# Side-chain substitutions in a minibinder against a DUF465 protein

The target was a DUF465 domain-containing protein from an Acidimicrobiia bacterium.

Target sequence: MGRREQQLLAINDRLAGISEDERLLAEELSFHRSLADDAARDAAVYDDPIERENAAMTAGDVRRAERRLGKLADKRQKLETKRARLLEKLV

Starting binder: MTAGQRAILNAMISAVERALAAVEKNAKKMDPDIVKSLKERLESVRGQTKELKKSKEPEAVVDKKISAIMVDLLATVAELKEELAKIS

Every structure and effect described here was computed rather than measured.

## Helix 1 and the target's C-terminal end

Round 1 tried Met12Phe, and the predicted affinity was essentially unaltered. In binder helix 1, the methionine had rested against target Leu87, and the phenylalanine did the same. Binder Ala15 lost its contact with that leucine, while binder Met70 picked up target Leu8 and Asn12. Either hydrophobic side chain seemed adequate, and the starting design remained the template, the best design so far and the base for the next substitution.

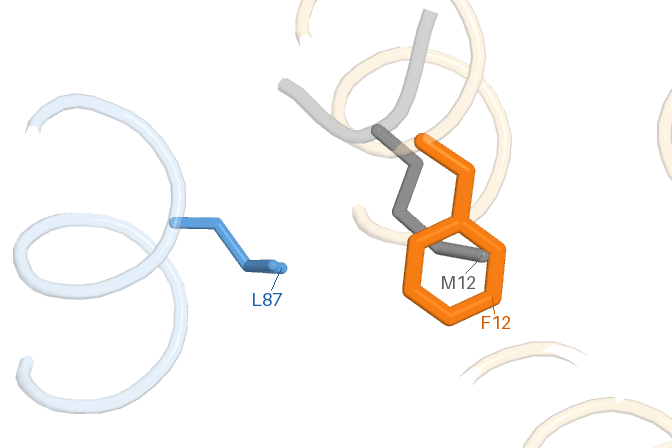
Met12Phe beside target Leu87, with the old side chain in gray, the new one in orange and the target in blue. Here and below, any dashes link polar atoms that lie close in one sampled model; the text goes by what most predictions agree on, which may be fewer bonds.

Compared with the template, the binder carrying Ile8Thr in round 2 showed a large gain in predicted affinity. This helix 1 isoleucine had lain across target Arg83, Ala84 and Leu87. Threonine kept only Arg83, but hydrogen-bonded to it as well. In helix 3, binder Ser67 and Leu73 gained contacts with target Asn12 and Leu90, respectively. A compact polar group probably suited the arginine's surroundings better than a larger hydrocarbon. Thr8 was carried forward.

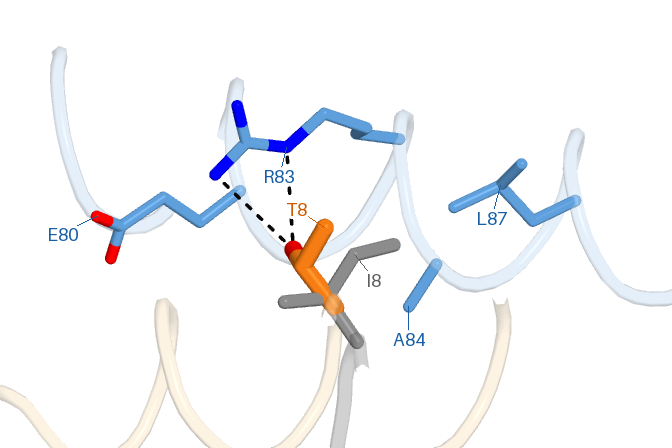
Ile8Thr with target Glu80, Arg83, Ala84 and Leu87.

With Ala15Ile in round 3, the modelled complex weakened. The alanine, further along helix 1, had only grazed target Leu87, Leu90 and Val91. Isoleucine made fuller contact with both leucines, but binder Arg18 lost its salt bridge to target Glu88 and its hydrogen bond to the Leu87 backbone. The added bulk may have displaced those polar interactions, and the template kept Ala15.

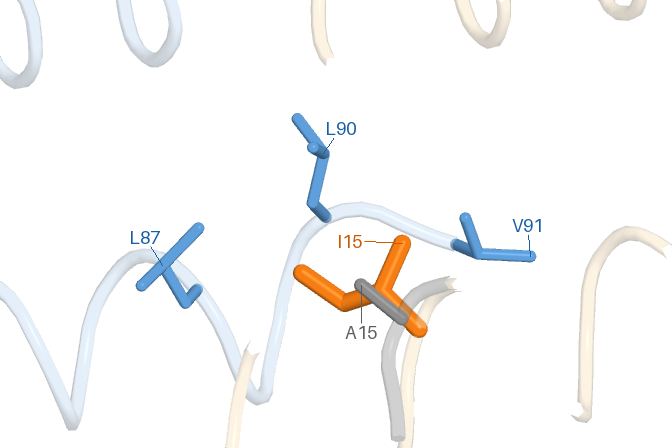
Ala15Ile with target Leu87, Leu90 and Val91.

Modelling Arg18Lys in round 4 suggested unchanged binding. The helix 1 arginine had hydrogen-bonded to the backbone of target Leu87 and Glu88, formed a salt bridge with Glu88 and leaned on Val91. Lysine retained just the Glu88 backbone bond and the Val91 contact, while binder Ala19 slipped off that valine. A long, positively charged side chain was apparently enough. Arg18 stayed.

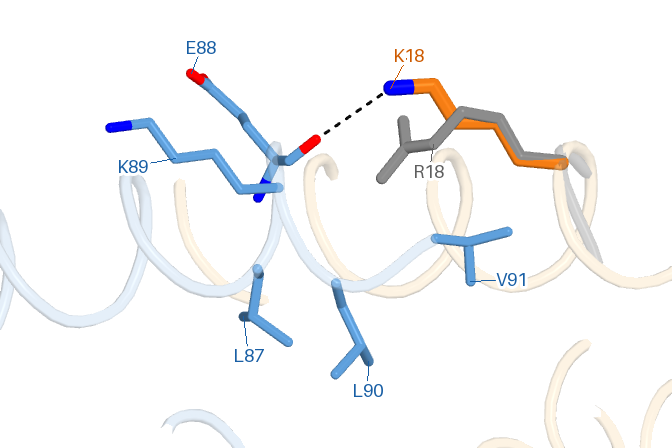
Arg18Lys alongside the target stretch from Leu87 to Val91.

## The middle of helix 3 and binder position 18

In round 5, the predicted effect of Ser67Pro on target engagement was an improvement. Both residues sat against target Asn12 from binder helix 3. Elsewhere, binder Ala11 gained a contact with target Glu88, and binder Asp63 lost a hydrogen bond to target Ser19. Proline restricts the backbone and can bend a helix, so it may have adjusted the fit, though the contacts gave no clear explanation. Pro67 joined Thr8 in the template.

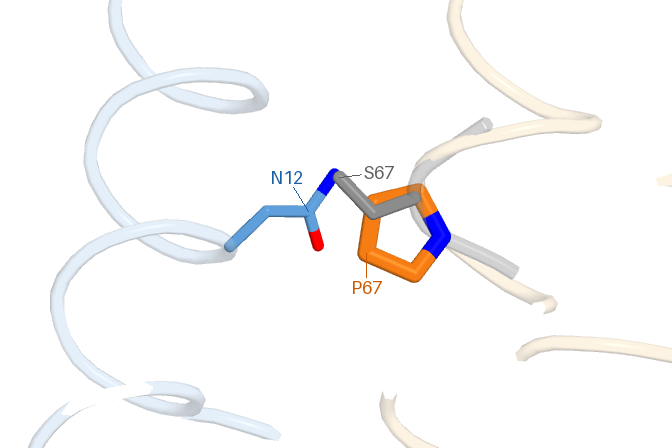
Ser67Pro next to target Asn12.

Met70Asp, in round 6, appeared detrimental to predicted binding. From helix 3, the methionine had reached target Leu8, Asn12, Arg83 and Leu87, spanning segments near both ends of the target chain. Aspartate offered only a hydrogen bond to Asn12. That was probably a poor exchange for broad packing, especially since a carboxylate is costly to strip of water among leucines. Met70 was retained.

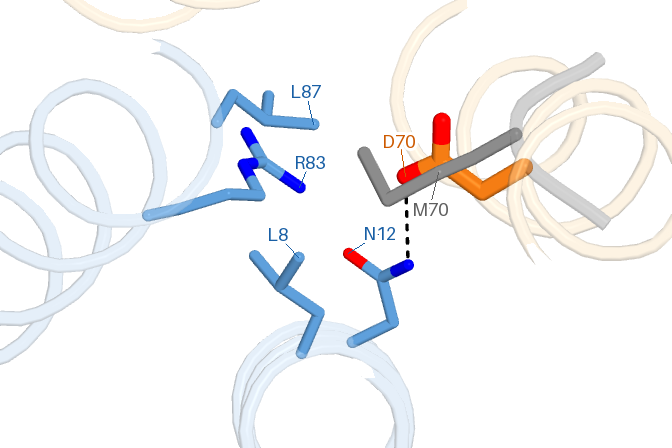
Met70Asp among target Leu8, Asn12, Arg83 and Leu87.

Round 7 repeated Arg18Lys, now on the template containing Pro67, and predicted affinity was again unaltered. As before, lysine held on to the target's Glu88 backbone and Val91 while giving up the salt bridge and the Leu87 backbone bond. The change in helix 3 had evidently not affected this tolerance, and the template kept its arginine.

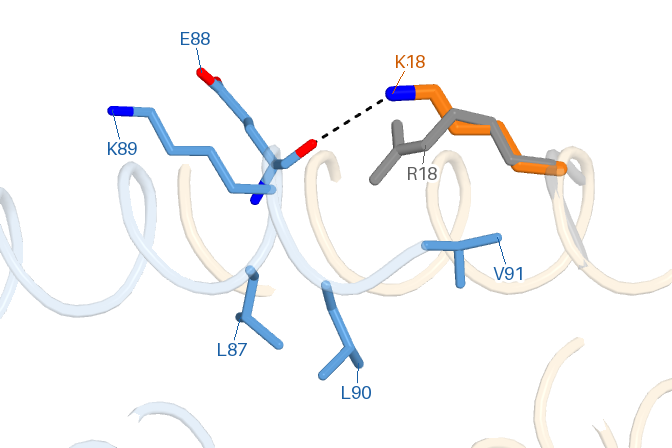
Arg18Lys with target Leu87, Glu88, Lys89, Leu90 and Val91.

Relative to the template, the binder carrying Ile66Asp in round 8 showed a large loss of predicted affinity. The helix 3 isoleucine had pressed against target Arg83. Despite its opposite charge, aspartate did not pair with that arginine and merely brushed target Leu9. Binder Asp63 formed the salt bridge instead, and binder Met70 lost target Leu8 and Arg83. Ile66, which was kept, probably supported the surrounding hydrophobic packing as well as making its own contact.

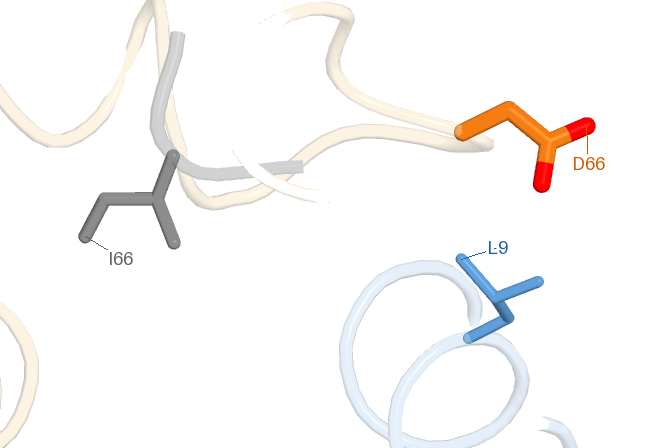
Ile66Asp near target Leu9, with the old binder laid onto the new pose.

## The rim of the interface

With Thr2Ser in round 9, the modelled complex stayed about as strong as before. The threonine, in the binder's N-terminal loop, had hydrogen-bonded to target Glu80, which serine hardly reached. Meanwhile, binder Asp63 regained its bond to target Ser19. The two changes may have cancelled, or a bond so near the chain end may have been worth little. The template was unchanged.

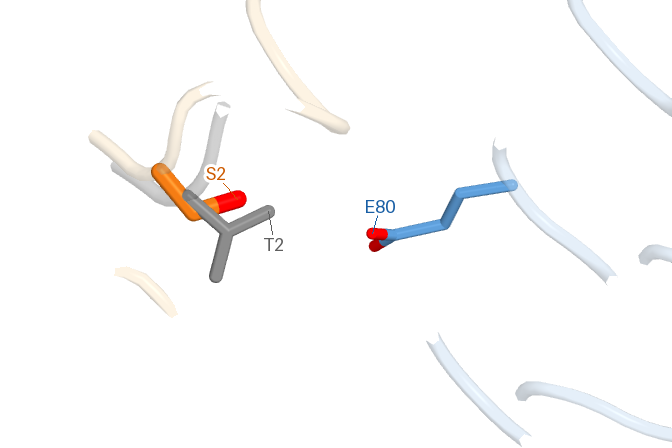
Thr2Ser beside target Glu80.

The calculation for Asp63Leu in round 10 suggested unchanged binding. This helix 3 aspartate had mixed surroundings, with a salt bridge to target Arg76 but the negative charge of target Glu80 close by. Leucine removed both the attraction and the repulsion and settled against target Leu15. The trade seemed roughly even, and Asp63 remained.

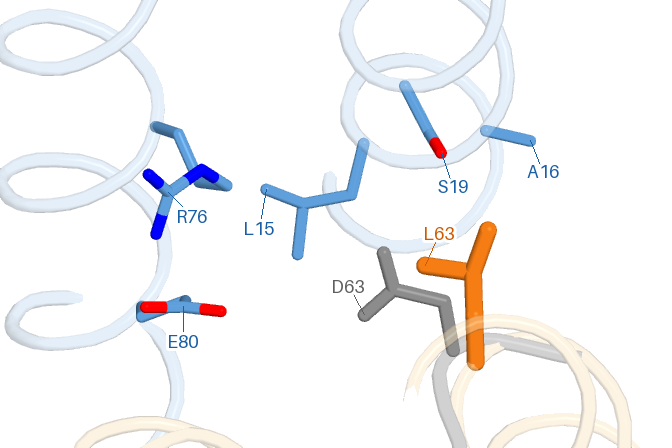
Asp63Leu with target Leu15, Ala16, Ser19, Arg76 and Glu80.

In round 11, Ala19Arg reduced predicted target engagement. The helix 1 alanine had sat against Val91, the target's last residue. With arginine, the binder adopted a different pose, and the new side chain met target Asn54, outside the original site. A long, charged residue may not have fitted beside the valine, although the change of pose made a local cause hard to assign. The substitution was dropped.

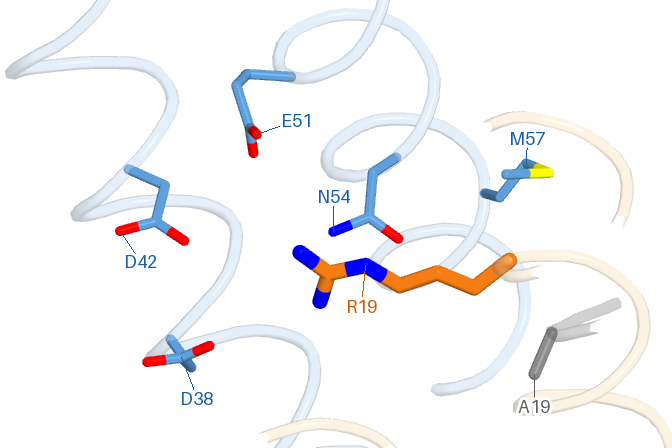
Ala19Arg with target Asp38, Asp42, Glu51, Asn54 and Met57, the old binder overlaid on the new pose.

Gln5Phe, in round 12, appeared harmful to binding in the model. Early in helix 1, the glutamine had made only glancing contact with target Arg76 and Glu80, and phenylalanine merely skimmed Glu80. Binder Thr2 lost its hydrogen bond to that glutamate, while binder Asp63 gained a salt bridge to target Arg83. The aromatic ring probably found little to bury against on this charged patch. Gln5 stayed.

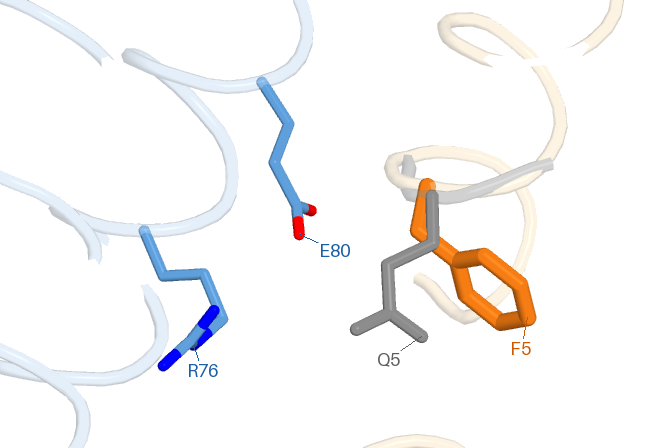
Gln5Phe near target Arg76 and Glu80.

Round 13 tried Leu73Tyr, and predicted affinity stayed in the same range. The helix 3 leucine had rested on target Leu90, whereas tyrosine lay only loosely against Leu90 and Val91. Binder Arg18 gained a hydrogen bond to the target's Leu90 backbone but lost packing with Glu88 and Val91. The new bond may have offset the looser fit. The template kept Leu73.

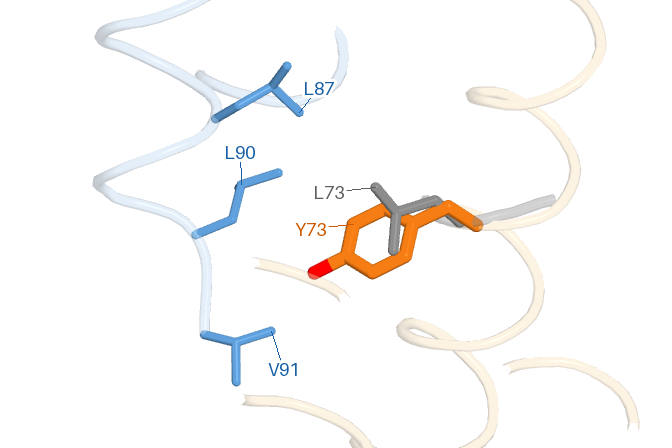
Leu73Tyr with target Leu87, Leu90 and Val91.

## Along the target helix from Arg76 to Ala84

Set against the template, the binder carrying Gly4His in round 14 showed no real change in predicted affinity. The glycine, near the start of helix 1, had scarcely met target Glu80, while histidine lay against both Gln77 and Glu80. However, binder Thr2 and Thr8 lost their hydrogen bonds to target Glu80 and Arg83, and binder Ala11 left target Ala84. New contacts apparently just replaced old ones, and Gly4 remained.

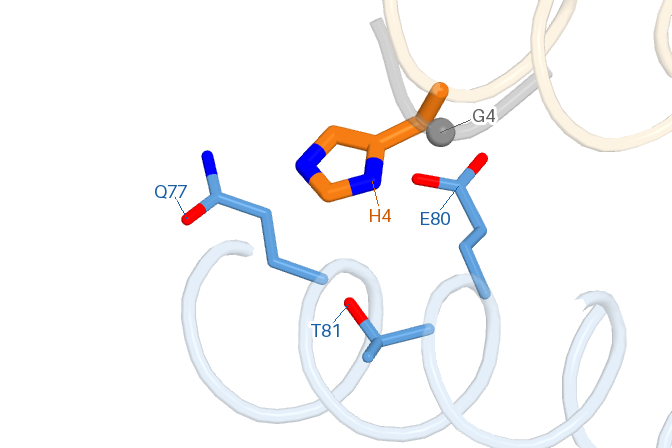
Gly4His with target Gln77, Glu80 and Thr81.

With Glu59Ile in round 15, the modelled complex strengthened. The helix 3 glutamate had no consistent partner on the target, and isoleucine only just reached target Arg76. One turn away, binder Asp63 gained packing and a hydrogen bond with target Ser19, though it also approached the like charge of target Glu22. The benefit may therefore have been indirect, through better seating of the helix or less negative charge near the target's glutamates. Ile59 entered the template.

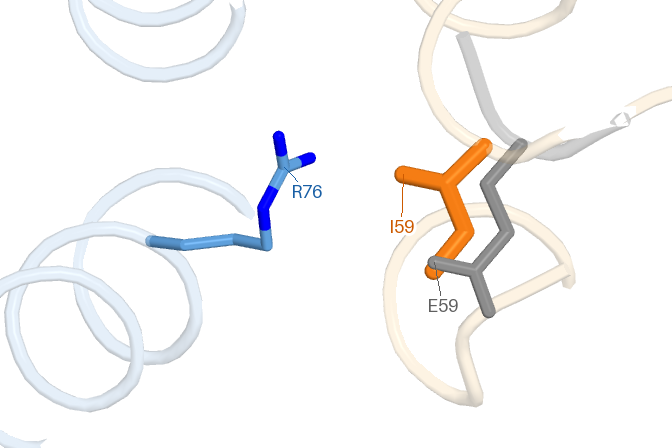
Glu59Ile near target Arg76.

Modelling Thr8Gln in round 16 suggested much poorer binding. Like the helix 1 threonine, glutamine touched and hydrogen-bonded to target Arg83, and it added a bond to the backbone of target Ala84. Yet binder Ala11 lost target Glu88, and binder Asp63 no longer nestled against target Ser19. These changes did not readily explain so large a drop. Possibly the longer, more flexible side chain was costly to hold in place or shifted the binder. Thr8 was kept.

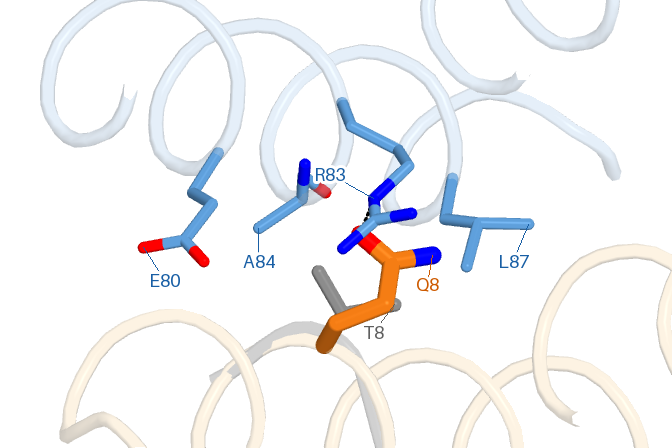
Thr8Gln with target Glu80, Arg83, Ala84 and Leu87.

## The interface as a whole

The best design was Ile8Thr/Glu59Ile/Ser67Pro, which had a confidently modelled interface and was predicted to bind far better than the starting binder.

Its sequence: MTAGQRATLNAMISAVERALAAVEKNAKKMDPDIVKSLKERLESVRGQTKELKKSKEPIAVVDKKIPAIMVDLLATVAELKEELAKIS

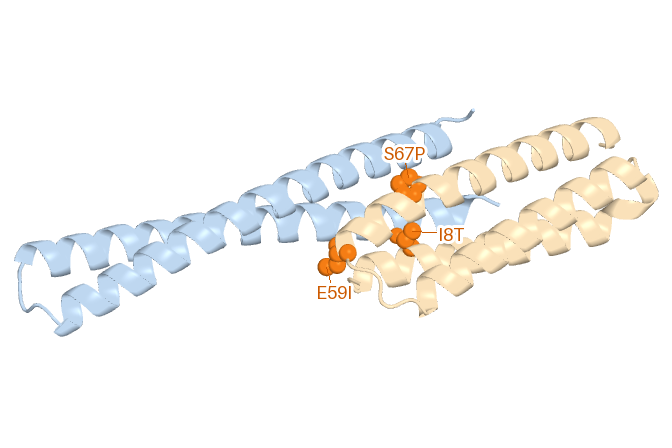
The whole final complex, with the target in pale blue, the binder in pale orange and the side chains that differ from the start as orange spheres.

The predictions favored a binder that covered the target's Leu87, Leu90 and Val91, along with Leu8 and Leu9, with nonpolar side chains from helices 1 and 3. Binder Ala11, Met12, Ala19, Met70, Leu73, Leu74 and Val77 formed that surface, and Ile66 extended it to target Arg83. Positions 12 and 73 tolerated aromatic replacements. At the edge, binder position 18 accepted arginine or lysine against the target's C-terminal backbone, while binder Lys81, never varied, paired with target Glu5.

The strongest predicted gain came from a small, polar threonine at binder position 8, facing target Arg83, where both isoleucine and glutamine fared far worse. The models also favored proline over serine at binder position 67 and isoleucine over glutamate at 59, for less certain reasons. They argued against aspartate in place of the binder's hydrophobic residues at 66 and 70, bulky replacements for its alanines at 15 and 19, and phenylalanine at 5, beside the target's charged rim.